# Tuning an antibody Fv against a YmaF-like protein

The starting design is an antibody Fv that lies across the strands and neighbouring loops of a YmaF-like protein from Fonticella tunisiensis.

Target: MICGHTHYYEGITSCEHGHVHGFAGFTSYAPDTPGHVHYIRGVTTYNNGHVHEYCFYTCPAVPLPGGGHTHLIKGKTAYAAGHIHRMKVYSSDEIM

Starting design: VH: QVQLVQSGAEVKKPGSSVKVSCKASGGAFKKYYFSWVRQAPGQGLEWMGGIVPISGTPNYAQKFQGRVTITADESTSTAYMELSSLRSEDTAVYYCARRAAWDDDEEEEEDEEEEIWGQGTTVTVSS VL: QSALTQPASVSASPGQSITISCTGTSSDVGSLFFVSWYQQHPGKAPKLLIFDASQRPSGVSHRFSGSKSGNTASLTISGLQAEDEADYYCASKTDDPQVVFGTGTKVTVL

Predicted starting complex, target first:
Amino acid sequence: MICGHTHYYEGITSCEHGHVHGFAGFTSYAPDTPGHVHYIRGVTTYNNGHVHEYCFYTCPAVPLPGGGHTHLIKGKTAYAAGHIHRMKVYSSDEIM
Amino acid sequence: QVQLVQSGAEVKKPGSSVKVSCKASGGAFKKYYFSWVRQAPGQGLEWMGGIVPISGTPNYAQKFQGRVTITADESTSTAYMELSSLRSEDTAVYYCARRAAWDDDEEEEEDEEEEIWGQGTTVTVSS
Amino acid sequence: QSALTQPASVSASPGQSITISCTGTSSDVGSLFFVSWYQQHPGKAPKLLIFDASQRPSGVSHRFSGSKSGNTASLTISGLQAEDEADYYCASKTDDPQVVFGTGTKVTVL
Repeated sequence: MICGHTHYYEGITSCEHGHVHGFAGFTSYAPDTPGHVHYIRGVTTYNNGHVHEYCFYTCPAVPLPGGGHTHLIKGKTAYAAGHIHRMKVYSSDEIM
Repeated sequence: QVQLVQSGAEVKKPGSSVKVSCKASGGAFKKYYFSWVRQAPGQGLEWMGGIVPISGTPNYAQKFQGRVTITADESTSTAYMELSSLRSEDTAVYYCARRAAWDDDEEEEEDEEEEIWGQGTTVTVSS
Repeated sequence: QSALTQPASVSASPGQSITISCTGTSSDVGSLFFVSWYQQHPGKAPKLLIFDASQRPSGVSHRFSGSKSGNTASLTISGLQAEDEADYYCASKTDDPQVVFGTGTKVTVL
């Protein structure tokens, strides 16, 4: 029996044009297969008069000491207010 | 320059399958998302699904779930789309397209989304 | 999955401006930040004109601009030229990694 899993993530974007945004969410579900990735989609916090949406894949799974795994989340937000922000965080361990 | 070169035109009978290839030349393969889009004669564009090659796990449009299989072969830098149980309505041009799946570590120069399309593969399903 | 609604055709004379609408349900168009526009000439693959509702890739003419308001995204072509005669499609990413294309608009330069 194969069950999918998800990951929690949270962070603060790169500083662009003098400000940052917060972000948090859960990845898509995916089976725990070699090299798997998850899809993320969300909206940043409202800062400096706007938000940014984002959607992209995580990097492939990275094993954790003692079992389980994490994913590097590295990508760009959509353009809003004429700019983007970059996201770079590791997710939680897998969540069933 | 990166190019996506697709396999040649195919003529198929109803009930058979077709497998279209999309070879990426002149660029990286693993970190990209490859998608498949088809267009029936005189009709609009229709997304079929895609894959991140390193994951080996595709995603599919709901309409094609169960009939489409999308795979990737990293050793040849080639993505594949196989459509089974063909019908006359599957007559179309099939395109592959490539874009970044996640942000590249070395990319300090580009903030724009790059998207590259193959030339298209005509599949004709006739009895 | 709902297709995004576009007018079937739009025509104008050279030098004029046209606007093509792209309308979906609130669940589709509510993610307007991820609306893209494509140009397709006969027998050719689509070419990306606009991403993130309003952004132009490198090498795309500033005559093409995108905007959004409510449940509608719009593509505007200013200074219409003969080579702009083509089919135009919007596309949106839904809450899954699903993509929905618009119904397509044929632009005719008179």

Numbering is sequential along each chain, and binder residues are marked VH or VL. VH covers target Y57, C59 and P60, while its acidic CDR-H3 reaches K74, K76 and R86. VL spans target Y39, R41, E53 to C55, A78 and Y79.

All structures and outcomes here come from computation, not experiment. Each mutant is compared with the reference, the best design so far.

## 1. VL S31N/F34P

VL S31 grazes target R41 and E53, while VL F34 lies against R41, E53, Y54, C55 and A78. Computed binding hardly moves. Proline keeps only target C55, and VL F33 picks up G42. Apparently the ring is dispensable.

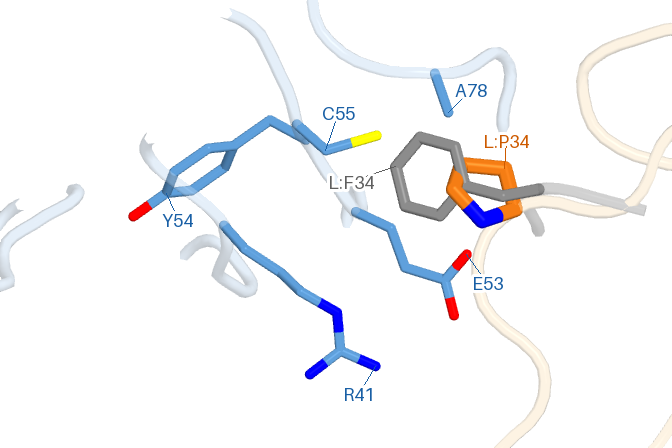
VL F34P near target E53, Y54 and C55, with the old side chain gray, the new one orange and target residues blue. These views use one predicted model apiece and draw its polar contacts as dashes; a bond that most other predictions lack is treated as absent in the text.

## 2. VH S55Y, VL F34Q

VH S55 rests against target H36, and VL F34 covers the patch around C55. Computed binding drops sharply, with no reliable placement of the Fv. Crowding by tyrosine or a polar amide on that patch could be responsible.

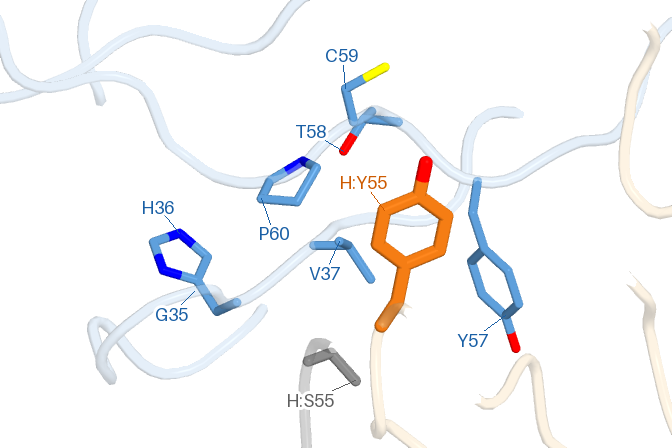
VH S55Y near target H36, V37 and Y57.

## 3. VH D105Q, VL F33R

VH D105 forms a salt bridge with target K74, and VL F33 leans on E53. Computed binding stays level. Glutamine hydrogen-bonds to target K74 and K76. Arginine pairs with E53 but sits near positive R41, so attraction and repulsion may cancel.

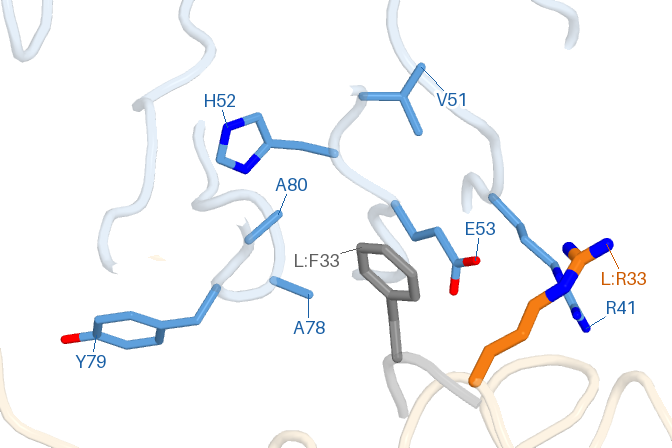
VL F33R near target R41 and E53.

## 4. VL D52L/K93R

VL D52 touches target A78 and hydrogen-bonds to the Y79 backbone. VL K93 contacts C55 and makes a backbone hydrogen bond to R41. Computed binding goes far down, and the pose becomes uncertain. Leucine cannot replace aspartate's hydrogen bond, though arginine may share the blame.

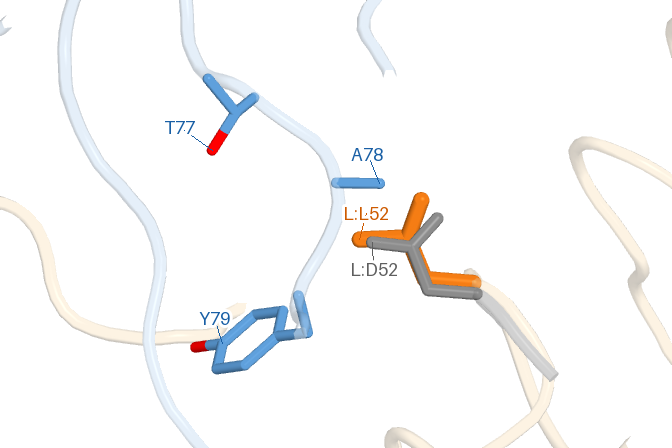
VL D52L, laid onto the earlier pose, near target A78 and Y79.

## 5. VH A101W, VL F33N

VH A101 nestles against target Y57, backbone bonded to backbone, and VL F33 touches E53. The result is a large fall in computed binding, with no dependable pose. Tryptophan may be too bulky for so close an approach, but the edits cannot be separated.

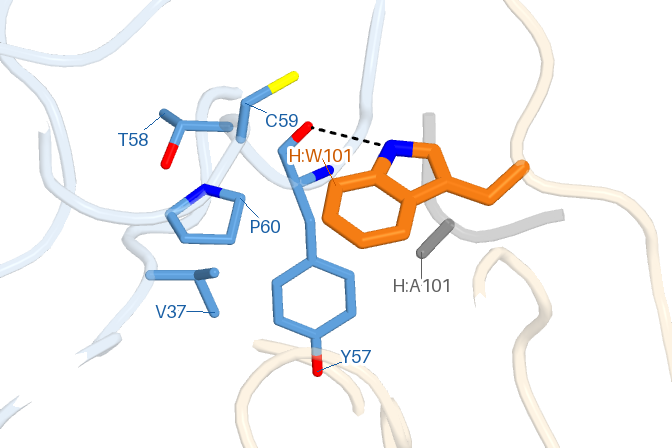
VH A101W near target V37, Y57 and T58.

## 6. VH W102Q, VL D96M

VH W102 covers target C59 and P60, while VL D96 skims Y39 and R41. Computed binding goes down. Both replacements make only faint contact, and VH D103 loses its backbone bond to target K74. Removing a ring from this nonpolar patch is the likelier cause.

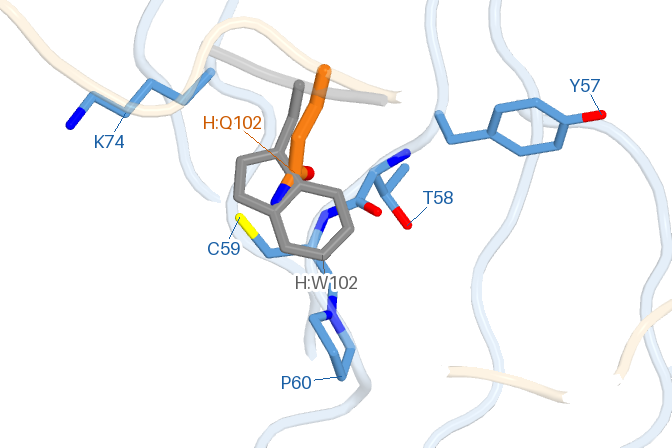
VH W102Q near target C59, P60 and K74.

## 7. VH D105Q, VL S31K

VH D105 pairs with target K74, and VL S31 is on the fringe of R41 and E53. Little changes in computed binding. Glutamine now only brushes target K74 and K76, and lysine finds no lasting partner. The salt bridge seems expendable.

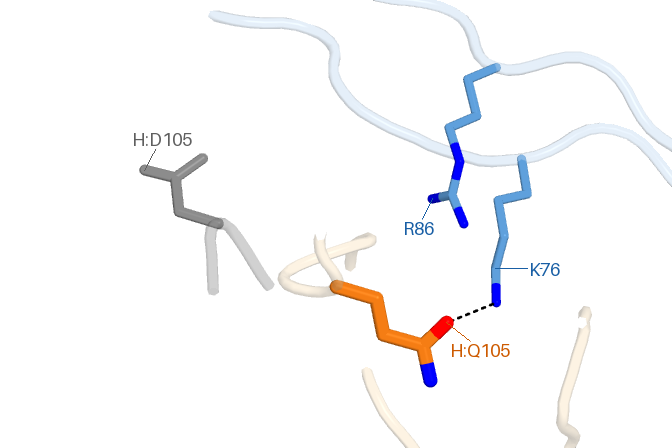
VH D105Q near target K76 and R86, with the old binder laid onto the new pose.

## 8. VH T57Q/E112L

VH T57 has no regular partner, and VH E112 grazes target K76. Computed binding holds steady. Glutamine reaches target P31, while leucine stays out of contact. VH D103 loses its bonds to target K74 and R86, perhaps offsetting any gain.

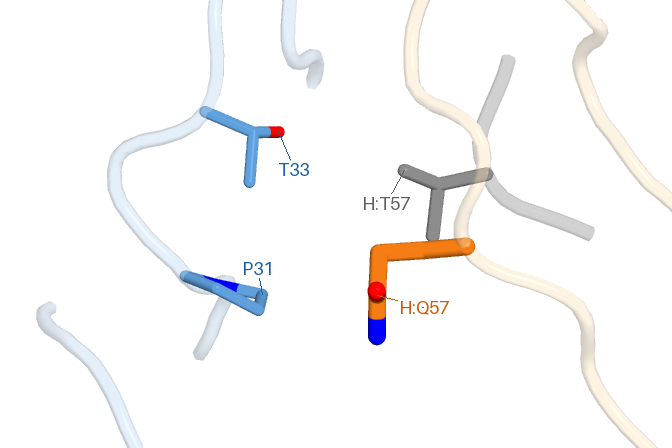
VH T57Q near target P31 and T33.

## 9. VL S31R/D95T

VL S31 skims target R41 and E53, and VL D95 forms a salt bridge with R41. Computed binding is about the same. Arginine makes no persistent contact and threonine just brushes target R41, suggesting this charge pair contributes little.

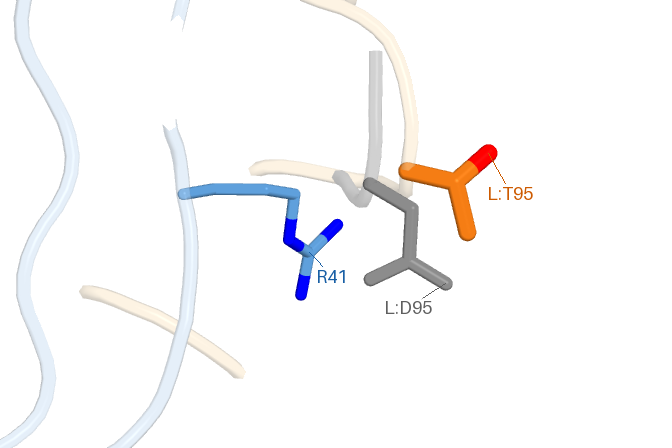
VL D95T near target R41.

## 10. VH D105V/D111N

VH D105 pairs with target K74, while VH D111 lightly touches K76 and Y79. Computed binding is essentially unchanged. Valine grazes target K74 and asparagine has no stable partner. This very acidic loop probably has charge to spare.

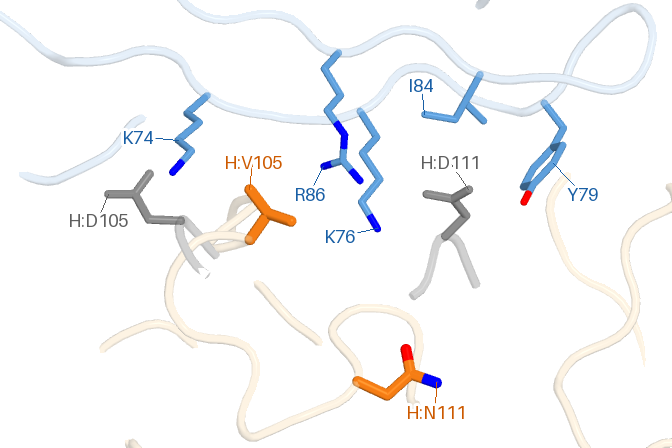
VH D105V/D111N near target K74, K76 and R86.

## 11. VH I54V, VL D52V

VH I54 sits against target P60, and VL D52 holds A78 and the Y79 backbone. Computed binding declines. VH V54 keeps P60 and adds G35. VL V52 keeps A78 but lacks the hydrogen bond, and VL F51 leaves Y79. As with leucine, losing the polar anchor is a plausible cause.

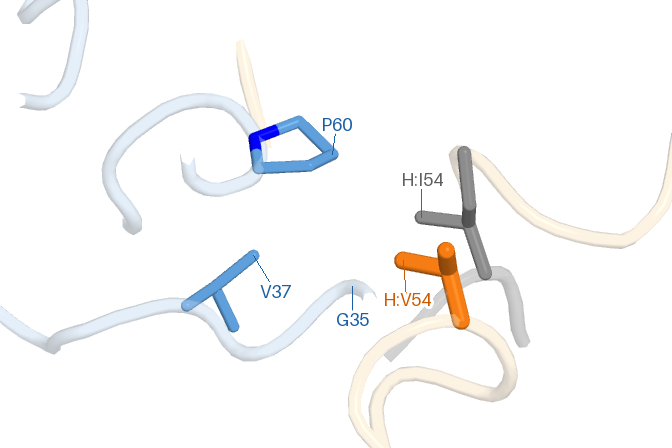
VH I54V near target G35, V37 and P60.

## 12. VH V52I/A101W

VH V52 contacts target V37 and Y57, and VH A101 bonds to the Y57 backbone. Down goes computed binding. Isoleucine keeps only Y57. Tryptophan spreads over target V37, Y57 and T58, but the backbone bond disappears, as does that between VH D103 and target K74. Extra bulk probably displaces the loop.

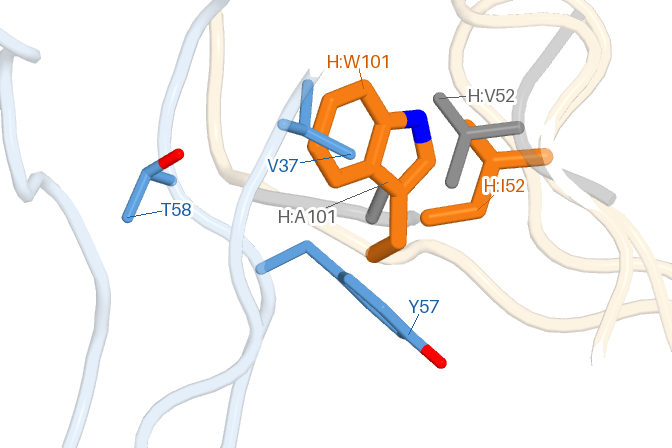
VH V52I/A101W near target V37, Y57 and T58.

## 13. VL S31N/F34M

VL S31 brushes target R41 and E53, and VL F34 spans R41, E53 to C55 and A78. Computed binding goes up, making this the new reference. Asparagine has no lasting contact. Methionine gives up target R41, keeps the rest and adds a backbone hydrogen bond to E53. Mutant 1 also carries VL S31N, so the difference points to methionine, whose flexible, nonpolar side chain may fit more snugly.

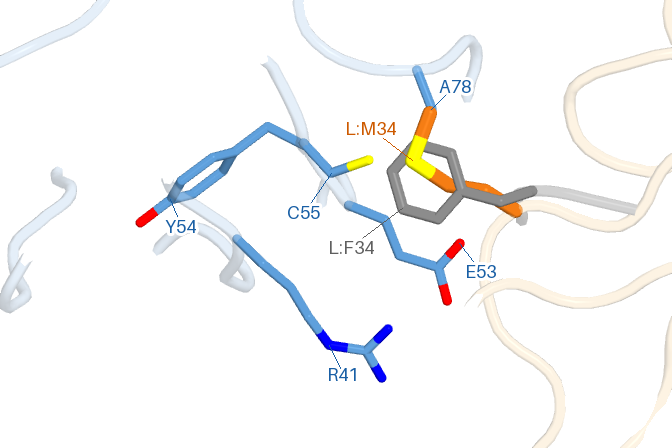
VL F34M near target E53, Y54, C55 and A78.

## 14. VL M34Y/P97A

VL M34 fills the patch from target E53 to A78, and VL P97 touches Y39. Computed binding falls. Alanine keeps Y39, and tyrosine adds hydrogen bonds to the target C55 and A78 backbones. However, VH N59 loses its hydrogen bond to target Y57, and VL K93 its bond to R41. The rigid ring may shift the Fv.

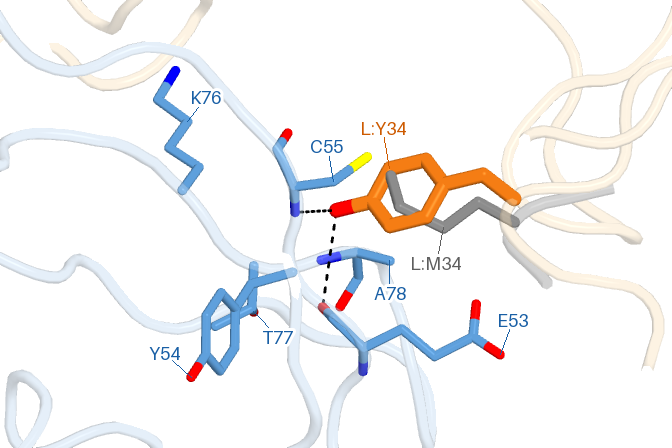
VL M34Y near target E53, C55 and A78.

## 15. VL L32R/K93R

VL L32 grazes target E53, while VL K93 holds R41 and C55. This mutant lowers computed binding. VL R32 engages target E53, but VL K68 loses its salt bridge there. VL R93 keeps C55, yet it and VL F33 and T94 all let go of target R41. Bulky arginines may unsettle this already positive spot.

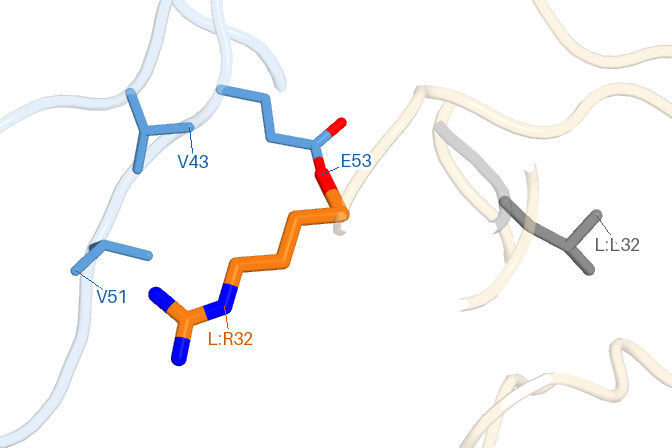
VL L32R near target V51 and E53, with the old binder laid onto the new pose.

## 16. VH W102F/D103Y

VH W102 lies over target Y57, C59 and P60. VH D103 bonds to the K74 backbone and pairs with R86. Computed binding rises, and this mutant becomes the reference. Phenylalanine adds target V37 and T58, while tyrosine only skims C59 and K74. VH D105 now engages target L72, K74 and K88. The smaller ring may let the loop reseat, though neither edit is tested alone.

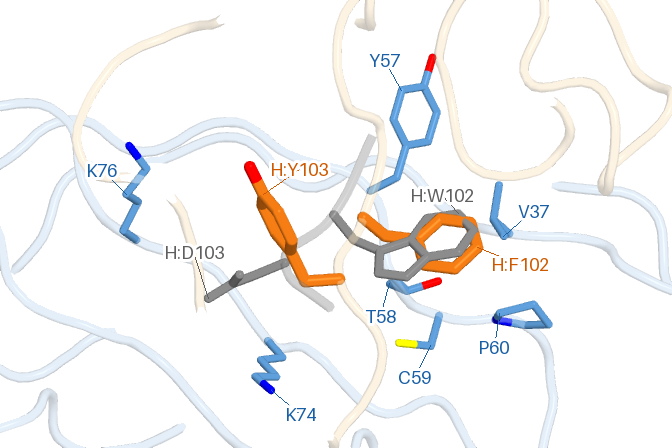
VH W102F/D103Y near target Y57, C59, P60 and K74.

## 17. VL K93P/D95E

VL K93 contacts target C55 and bonds to R41 through backbone, while VL D95 now only grazes R41. Computed binding goes up, so both edits carry forward. The new residues keep the same contacts, and VH E109 gains target R86, which hardly explains the rise. Proline might stiffen CDR-L3 or relieve repulsion by removing a positive charge.

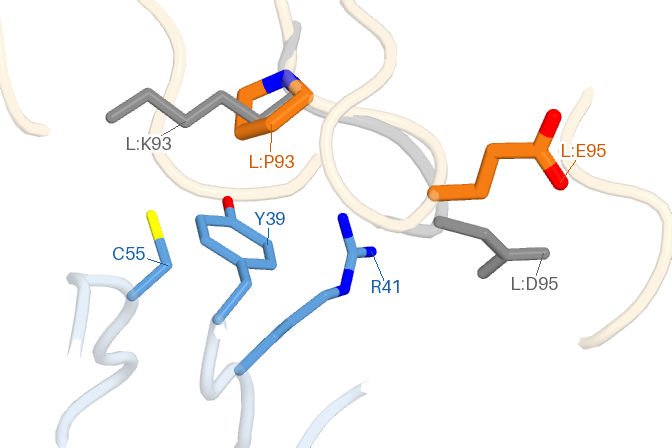
VL K93P/D95E near target Y39, R41 and C55.

## 18. VH D105E, VL P97A

VH D105 engages target L72, K74 and K88, and VL P97 rests on Y39. Computed binding shows no real change, so the reference stands. Glutamate keeps those partners and adds a hydrogen bond to target Y90, and alanine retains Y39. Both positions seem tolerant.

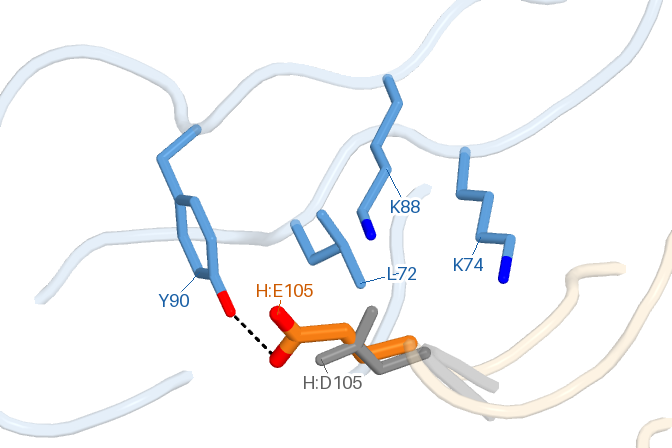
VH D105E near target L72, K74, K88 and Y90.

## The final design and what this target wants

The best design is mutant 17, carrying VH W102F/D103Y and VL S31N/F34M/K93P/D95E. Its computed binding is far above the start, with a confidently modelled interface.

Final design: VH: QVQLVQSGAEVKKPGSSVKVSCKASGGAFKKYYFSWVRQAPGQGLEWMGGIVPISGTPNYAQKFQGRVTITADESTSTAYMELSSLRSEDTAVYYCARRAAFYDDEEEEEDEEEEIWGQGTTVTVSS VL: QSALTQPASVSASPGQSITISCTGTSSDVGNLFMVSWYQQHPGKAPKLLIFDASQRPSGVSHRFSGSKSGNTASLTISGLQAEDEADYYCASPTEDPQVVFGTGTKVTVL

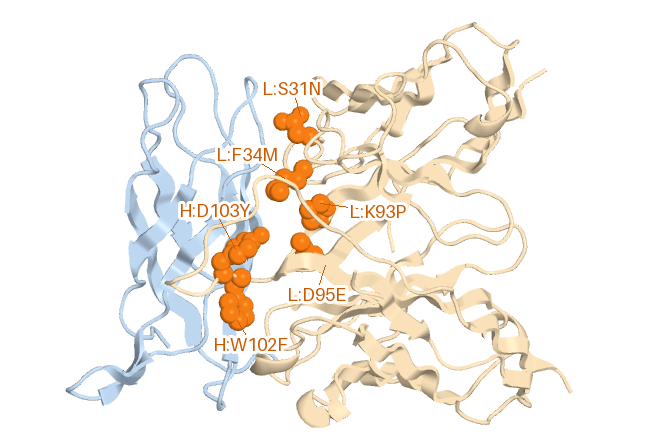
The whole final complex, with the target pale blue, the binder pale orange and side chains that differ from the start as orange spheres.

Around target Y57 to P60, the predictions favor a small residue at VH 101 that preserves the backbone pairing and an aromatic at VH 102, best as phenylalanine alongside VH Y103. VH Y33, V52 and I54 complete that patch.

On the light chain, they favor flexible, nonpolar methionine at VL 34 against target E53 to C55 and A78, and aspartate at VL 52 for the Y79 backbone. Near target R41 and C55, they favor proline at VL 93, tested only with VL E95.

The acidic CDR-H3 complements target K74, K76, R86 and K88, although VH 105 accepts varied side chains, as does VL 31.

The predictions argue against tryptophan at VH 101, glutamine at VH 102, tyrosine at VL 34, aliphatic residues at VL 52 and arginine at VL 93, though each is seen only in paired edits. Extra contacts tend not to help when they cost existing backbone hydrogen bonds.